The target is Peptidase E from Flavobacterium.

Target sequence: MKQMVKFIFLISMVFGLSGAGAHKFYVAVFQMDYVADKNVIQMTSRVFIDDLENAFKEEYKKKFYLGTSKELPEAKKYIEAYFLENIEVDINGKPTTIKYLGREVEEDVLVCYYTIPTPNTIELLEIKNTTLFGTYEEQENMMHININNNKKSLLLTFNNPKGLLKY

Starting binder sequence: MEGDYFSSEYYKLAFPVVKRFIKDILKIAEESSSEEAIEEIAEKSSRLARIIKLMLPPPNKEGFEKALRRSENGDDDDQ

This is the structural model for those sequences.
């Protein structure tokens, strides 16, 4: 059985498990684009503001008013810390340092921007992404990864939060 | 071309997710005729439309470049 069939099977099992009660759809999208001449991966996260606000309320016991004119001043550091804690990227077997650049709001979506320094060549890319899994077990994190005109996608879930790509 | 921005591998992952959500909504419509079922269909349909919109945007090159310039200038204000 191919690895892609295993991913599809895992998605079906997660759907089946969460279908026992009230069923809701939870998805976030992450884009990674390698810029070889700068030795950097440019990453963008797109997460629903209401989902992130609920996660922050559950974890930090307060409302941050994310993406509104009333957003708390400290929200920036909580947002940065949250994503940097939940996303791990290893390149060629070595951990990387993800740098948060900033954020913007696109309708009901919080868009965050990052850089990830790379070595001169990328041979192995490992991504762990647990964004919102602590709040929504049904959460699915879609990764779109463009390295050297090789476009790959991963669907990361609570029970399968890591992906490994070889180049 | 903009239409070829996403790879076929991307669509092989995205369409099964969307299909699963559509099937869940369809099942509610087939098995129920209550006010609670209509409300659930409405809520899930709205959420699905948001997810489809989320899954298919092209990269925001202008937004990234703006964030990068602010970061390089030491600007702490993301707004």
């Amino acid at each position: 059985m191919k690895q892609m069939v295993k991913f599809i099977f895992l998605i079906s099992m997660v759907f089946g498990l969460s279908g026992a009660g009230a069923h809701k759809f939870y998805v976030a999208v992450f884009q990674m684009d390698y810029v070889a001449d700068k030795n950097v991966i440019q990453m963008t996260s797109r997460v629903f503001i209401d989902d992130l606000e609920n996660a922050f309320k559950e974890e930090y016991k307060k409302k941050f008013y994310l993406g509104t004119s009333k957003e708390l001043p400290e929200a920036k550091k909580y947002i940065e810390a949250y994503f940097l804690e939940n996303i791990e990227v290893d390149i060629n077997g070595k951990p990387t340092t993800i740098k948060y650049l900033g954020r913007e709001v696109e309708e009901d979506v919080l868009v965050c921007y990052y850089t990830i320094p790379t070595p001169n060549t990328i041979e192995l890319l490992e991504i762990k992404n647990t964004t919102l899994f602590g709040t929504y077990e049904e959460q699915e994190n879609m990764m779109h990864i463009n390295i050297n005109n090789n476009k790959k996608s991963l669907l990361l879930t609570f029970n399968n939060p890591k992906g490994l790509l070889k180049y | 071309m903009e239409g070829d921005y996403f790879s076929s591998e991307y669509y092989k992952l995205a369409f099964p997710v969307v299909k699963r959500f559509i099937k869940d909504i369809l099942k509610i419509a087939e098995e129920s005729s209550s006010e609670e079922a209509i409300e659930e269909i409405a809520e899930k349909s709205s959420r699905l439309a948001r997810i489809i919109k989320l899954m298919l945007p092209p990269p925001n090159k202008e937004g990234f470049e703006k964030a990068l310039r602010r970061s390089e200038n030491g600007d702490d204000d993301d707004q």

All structures and binding effects described here were predicted by computation, and none was measured.

## Trial 1: A14L+D78W

The starting design served as the first lead. Its Ala14, in helix 1, grazed target Met142, and Asp78, in the C-terminal tail, rested against target Lys76. Predicted affinity after A14L+D78W stood level with that of the current lead, so neither mutation was kept.

Leu14 still only grazed Met142. Trp78 lay against target Gly67, Glu71, Arg103 and Val105 and hydrogen-bonded to Glu71. The tail may have been too flexible for these contacts to pay off.

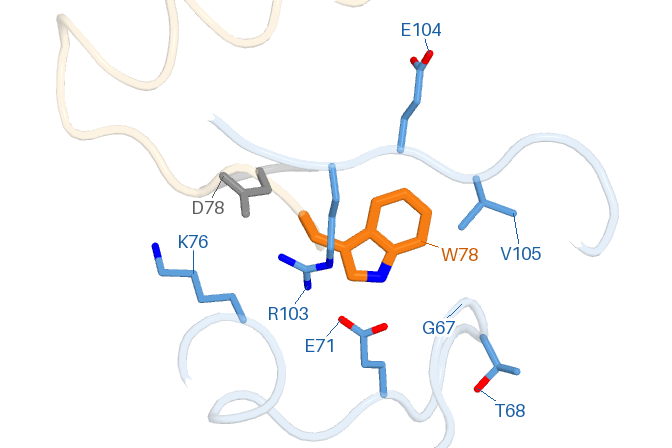
D78W near target Gly67, Glu71, Lys76, Arg103 and Val105, with the old side chain gray, the new one orange and target residues blue. Throughout, dashed lines are the polar contacts of just the one model drawn; the description keeps to bonds found in a majority of the models.

## Trial 2: F21K+I41V+D78P

Binder Phe21, in helix 1, packed against target Phe25 and Val27. Ile41, in helix 2, had no stable partner, and Asp78 touched target Lys76. For predicted binding, F21K+I41V+D78P was inconsequential, and the lead stayed.

Lys21 gave up Val27 but kept Phe25 and formed a salt bridge with target Glu140, plausibly an even trade. Val41 and Pro78 made no lasting contact.

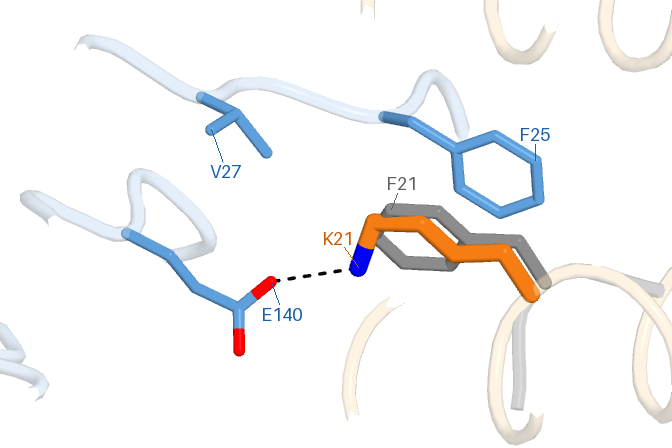
F21K with target Phe25, Val27 and Glu140.

## Trial 3: F6L+D24E+D78E

Binder Phe6, in the N-terminal loop, had no steady partner. Asp24, in helix 1, leaned on target Phe25, and Asp78 on target Lys76. Against the current lead, F6L+D24E+D78E likely tied on predicted binding and was set aside.

Glu24 preserved both the charge and the Phe25 contact, while Leu6 and Glu78 merely brushed target His144 and Arg103, respectively. The chemistry had changed little.

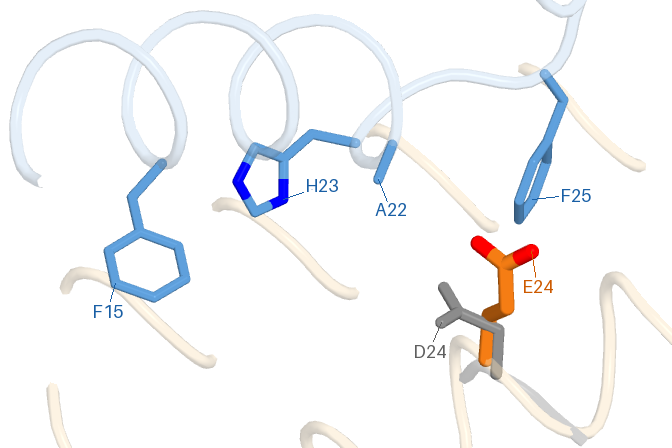
D24E with target Ala22, His23 and Phe25.

## Trial 4: R20I+E43D+Q79R

Binder Arg20, in helix 1, formed a salt bridge with target Glu140. Glu43, in helix 2, had no stable contact, and the terminal Gln79 grazed target Glu71 and Arg103. The binder with R20I+E43D+Q79R was predicted to underperform the current lead by a wide margin and was discarded.

Arg79 hydrogen-bonded to the backbone of target Thr68, but Ile20 and Asp43 held nothing. Binder Ile25 and Leu48 also left target Phe25, and binder Lys44 lost its hydrogen bond to the target's His23 backbone. Removing the charge pair with Glu140 may have loosened this region, although the mutations were not tested separately.

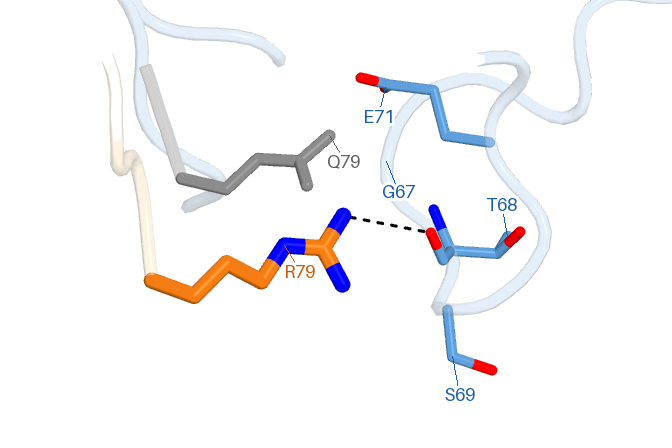
Q79R near target Gly67, Thr68, Ser69 and Glu71, with the old binder laid onto the new pose.

## Trial 5: Y10W+F21K+S71H

Binder Tyr10, in helix 1, touched only target His144. Phe21 packed against target Phe25 and Val27, and Ser71, in helix 3, against target Leu101. The Y10W+F21K+S71H variant's predicted engagement with the target intensified, and it became the current lead.

Trp10 spread across target Val29, Met142, Met143 and His144. Lys21 again paired with Glu140, and His71 stayed on Leu101. Nearby, binder Tyr5 gained a hydrogen bond to target Asp33, and Phe6 settled on His144. Since F21K had been part of a tie in trial 2, the broad indole ring covering this largely nonpolar strand surface was an attractive, though unproven, explanation.

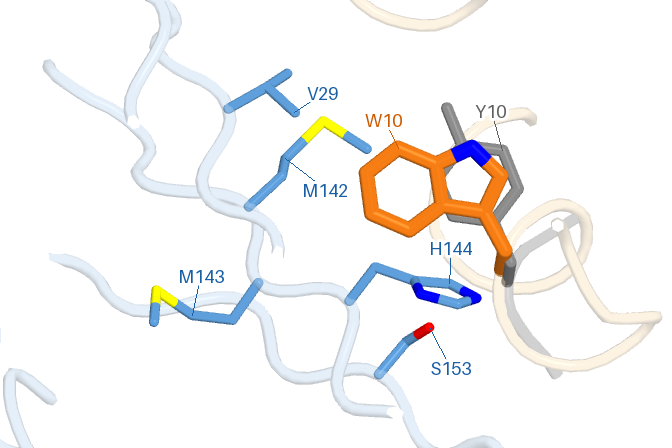
Y10W with target Val29, Met142, Met143 and His144.

## Trial 6: K21Q+P58K+L68M

Binder Lys21 touched target Phe25 and paired with Glu140. Pro58, in the loop after helix 2, made a backbone hydrogen bond to target Arg46, and Leu68, in helix 3, contacted target Leu101. Predicted affinity after K21Q+P58K+L68M fell below that of the current lead, which was retained.

Neutral Gln21 kept Phe25 but lost the salt bridge. Lys58 lay against Arg46, its backbone now bonding to target Gln31, and Met68 stayed on Leu101. Binder Tyr5 lost target Asp33 and His144. The missing charge or a less rigid loop could each have contributed.

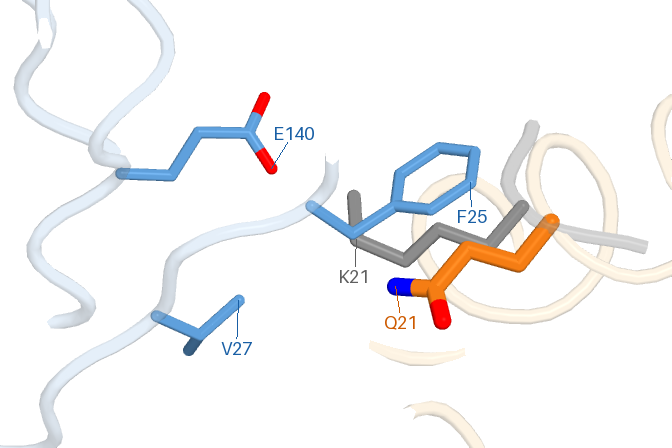
K21Q with target Phe25, Val27 and Glu140.

## Trial 7: W10Y+A14H

Binder Trp10 covered target Val29, Met142, Met143 and His144, and Ala14 skimmed Met142. For predicted binding, W10Y+A14H was harmful, and the pair was dropped.

Tyr10 touched target His144 and Lys151 and made a backbone hydrogen bond with Ser153, but no longer reached Val29 or the methionines. His14 packed against Met142, while binder Tyr5 again lost target Asp33 and His144. The smaller ring at position 10 probably covered too little nonpolar surface, though His14 may have shared the blame.

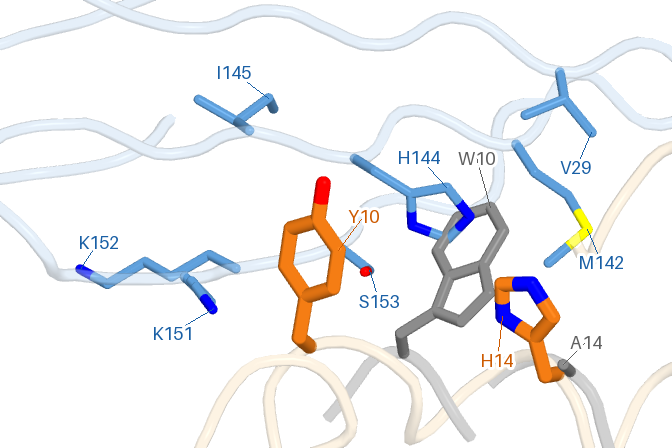
W10Y+A14H with target Val29, Met142, His144, Lys151 and Ser153.

## Trial 8: L13Q+L68A

Binder Leu13, in helix 1, nestled among target Met142, Ser153, Leu154 and Leu155, and Leu68 met target Leu101. Against the current lead, L13Q+L68A lost heavily on predicted binding and was rejected.

Gln13 retained only Ser153, Ala68 hardly reached Leu101, and binder Tyr5 came away from target Asp33 and His144. A polar amide at one site and a short methyl group at the other probably weakened two hydrophobic patches at once.

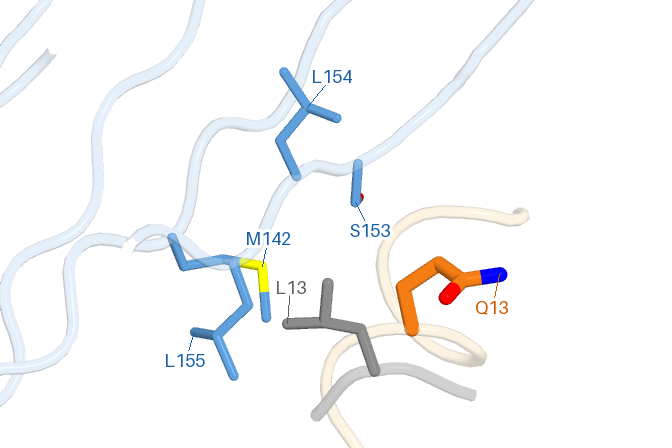
L13Q with target Met142, Ser153, Leu154 and Leu155.

## Trial 9: L54I+P57T

Binder Leu54, late in helix 2, touched target Val27, Ala28, Val29, Arg46, Phe48 and Val109. Pro57, in the following loop, lay on target Arg46 and made a backbone hydrogen bond to Gln31. The binder with L54I+P57T was predicted to outbind the current lead and replaced it.

Ile54 kept only Val29, Arg46 and Phe48, and Thr57 reproduced the proline's contacts. Binder Arg50 lost its salt bridge with target Asp50 and packed against Asp108. These contacts did not explain the gain.

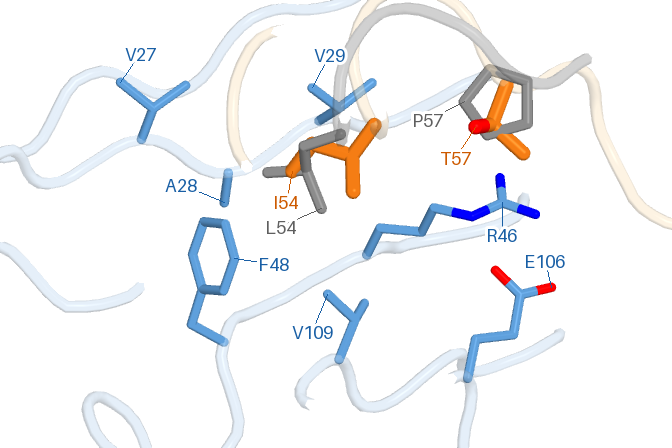
L54I+P57T with target Val27, Ala28, Val29, Arg46, Phe48 and Val109.

## Trial 10: W10L+R47K

Binder Trp10 spanned target Val29, Met142, Met143 and His144. Arg47, in helix 2, lay on target Phe25 and Phe48 and bridged Asp50 and Asp51, close to the like-charged Lys24. The W10L+R47K variant's predicted engagement with the target faded, so the lead was unchanged.

Leu10 reached only His144, and binder Phe6 lost that residue. Lys47 kept both phenylalanines and bonded to the Phe25 backbone, but of the aspartates it paired only with Asp51. Both reduced coverage at position 10 and the loss of arginine's broad guanidinium group were plausible causes.

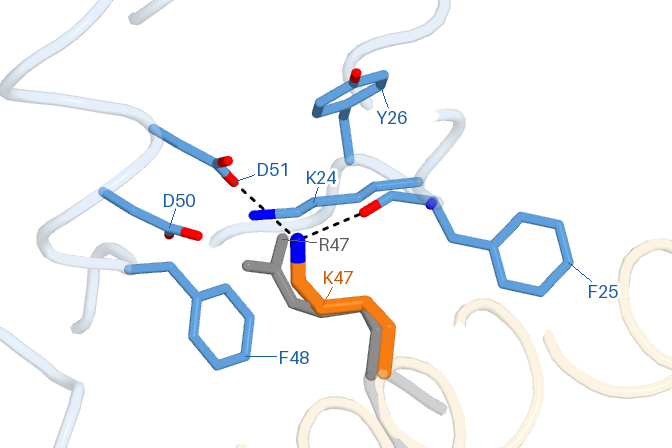
R47K with target Lys24, Phe25, Phe48, Asp50 and Asp51.

## Trial 11: F64M+D78P

Binder Phe64, in helix 3, contacted target Gln42, Leu101, Tyr113, Tyr114 and Thr115, while Asp78 now had no steady partner. Predicted affinity after F64M+D78P was on a par with that of the current lead, which stayed.

Met64 held only Gln42 and Tyr113, and Pro78 brushed target Arg103. A flexible nonpolar chain apparently sufficed in place of the ring.

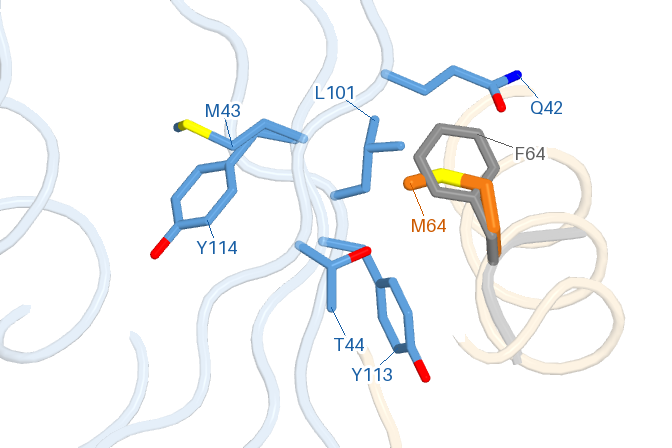
F64M with target Gln42, Leu101, Tyr113 and Tyr114, with the old binder laid onto the new pose.

## Trial 12: I22A+D24E+F64M

Binder Ile22, in helix 1, had no stable target contact. Asp24 touched target Phe25, and Phe64 occupied the patch around target Tyr113. For predicted binding, I22A+D24E+F64M made no real difference and was not adopted.

Ala22 stayed clear of the target, Glu24 kept Phe25, and Met64 again held Gln42 and Tyr113, suggesting that its other contacts were dispensable.

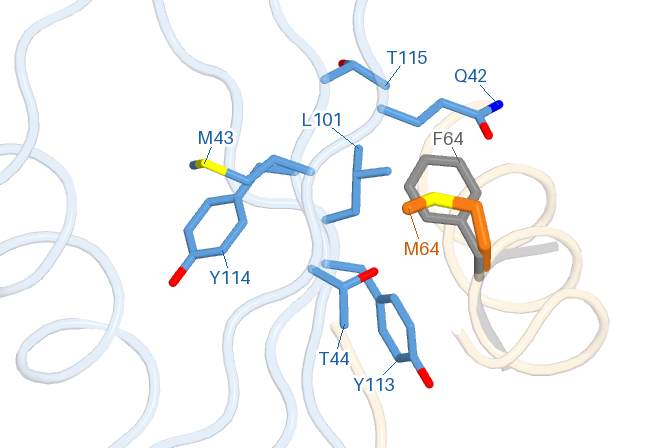
F64M with target Gln42, Leu101, Tyr113, Tyr114 and Thr115.

## Trial 13: D24E+E39K

Binder Asp24 rested on target Phe25, and Glu39, in helix 2, had no regular partner. Against the current lead, D24E+E39K likely drew on predicted binding and was not carried forward.

Glu24 maintained its contact. Lys39 did not engage the target, which probably explained why reversing this charge mattered so little.

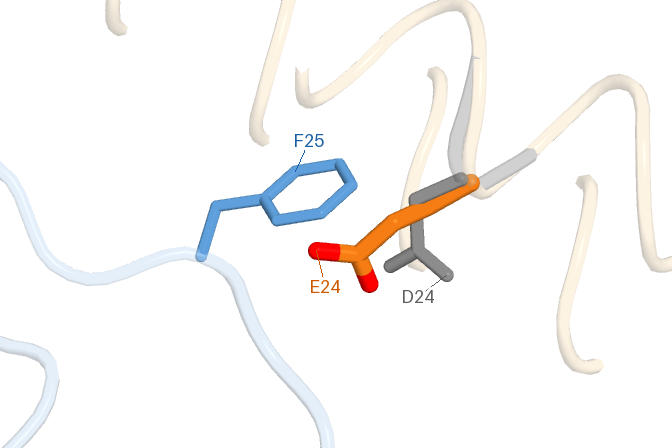
D24E with target Phe25.

## Trial 14: E30R+R50A

Binder Glu30, in helix 1, made no steady contact. Arg50, in helix 2, packed against target Phe48 and formed a salt bridge with Asp108. The binder with E30R+R50A was predicted to match the current lead, which remained in place.

Arg30 found no partner, and Ala50 kept only Phe48. Binder Lys53 gained a salt bridge with target Glu107, perhaps offsetting the lost one.

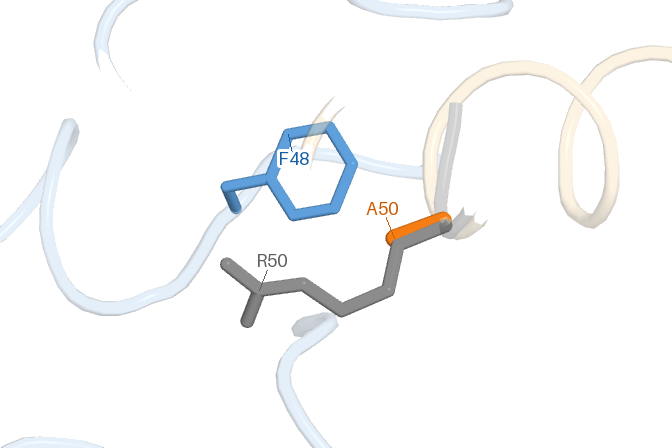
R50A with target Phe48, with the old binder laid onto the new pose.

## Trial 15: Y5F+T57P

Binder Tyr5, in the N-terminal loop, packed against target Gln31, Asp33 and His144, hydrogen-bonded to Asp33, and made backbone hydrogen bonds with His144 and Lys151. Thr57 engaged target Gln31 and Arg46. The Y5F+T57P variant's predicted engagement with the target dropped sharply, and it was discarded.

Neither Phe5 nor Pro57 held a stable contact, and binder Asp4, Phe6 and Ser7 also lost contacts with target Lys151 or His144. Earlier leads had tolerated Pro57, which suggested that the tyrosine hydroxyl helped anchor the N-terminal loop. However, proline might have fitted less well alongside Ile54.

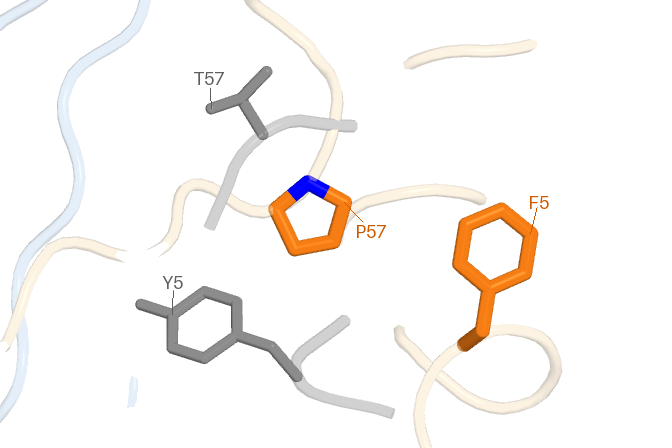
Y5F+T57P, with the old binder laid onto the new pose.

## Trial 16: R50A+F64M

Binder Arg50 touched target Phe48 and Asp108, and Phe64 sat in the patch around target Tyr113. Predicted affinity after R50A+F64M stood level with that of the current lead, so both were left out.

Ala50 kept Phe48, Met64 kept Gln42 and Tyr113, and binder Lys53 again paired with target Glu107. Even together, the two original side chains appeared replaceable.

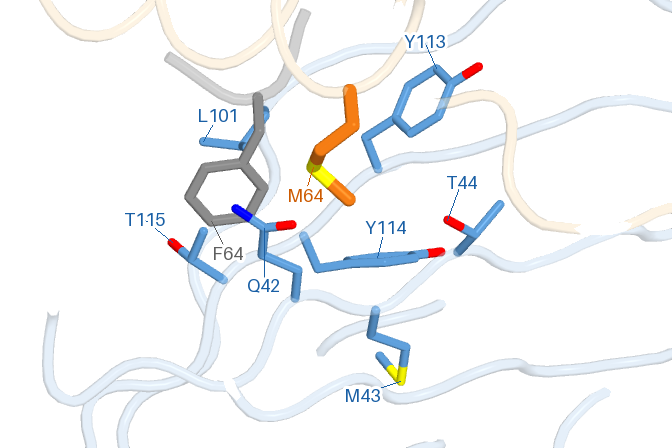
F64M with target Gln42, Thr44, Leu101, Tyr113 and Tyr114.

## Trial 17: S7G+W10I+V17E

Binder Ser7, in the N-terminal loop, touched target Lys151 and made a backbone hydrogen bond with His144. Trp10 covered target Val29, Met142, Met143 and His144, and Val17, in helix 1, met target Leu155. For predicted binding, S7G+W10I+V17E was detrimental, and the lead stood.

Gly7 scarcely reached Lys151, and Ile10 kept only His144. Glu17 stayed on Leu155 but brought a negative charge near target Glu140. A looser loop, reduced packing and charge repulsion could all have contributed.

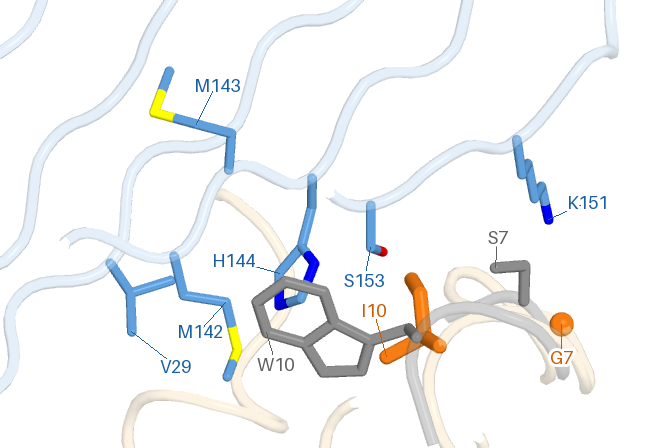
S7G+W10I with target Val29, Met142, Met143, His144 and Lys151.

## The final design

The best design came from trial 9 and carried Y10W+F21K+L54I+P57T+S71H. It was predicted to bind far better than the starting design, with a confidently modelled interface.

Final binder sequence: MEGDYFSSEWYKLAFPVVKRKIKDILKIAEESSSEEAIEEIAEKSSRLARIIKIMLTPPNKEGFEKALRRHENGDDDDQ

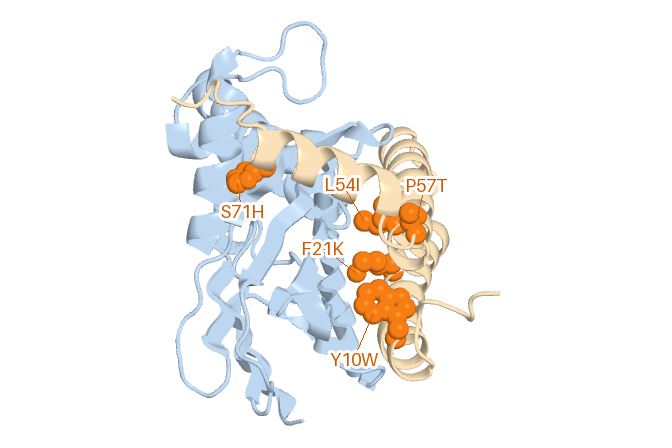
The whole final complex, with the target pale blue, the binder pale orange and side chains that differ from the start as orange spheres.

Although every trial combined mutations, the predictions favored a consistent pattern. Binder position 10 wanted a large aromatic over target Val29, Met142, Met143 and His144, since variants replacing tryptophan with tyrosine, leucine or isoleucine all fared worse. Leu13 suited the hydrophobic surface around target Leu154 and Leu155, Leu68 suited target Leu101, and Tyr5 offered a hydroxyl to target Asp33.

The favored designs placed positive charges at binder positions 20 and 21 beside target Glu140, and Arg47 between target Phe25, Phe48, Asp50 and Asp51. Ile54 and Thr57 were preferred as a pair. Positions 24, 50, 64 and 78 tolerated the substitutions tried.

The predictions argued against shrinking the hydrophobic anchors or making them polar, removing the Tyr5 hydroxyl, and stripping positive charge or adding negative charge near target Glu140.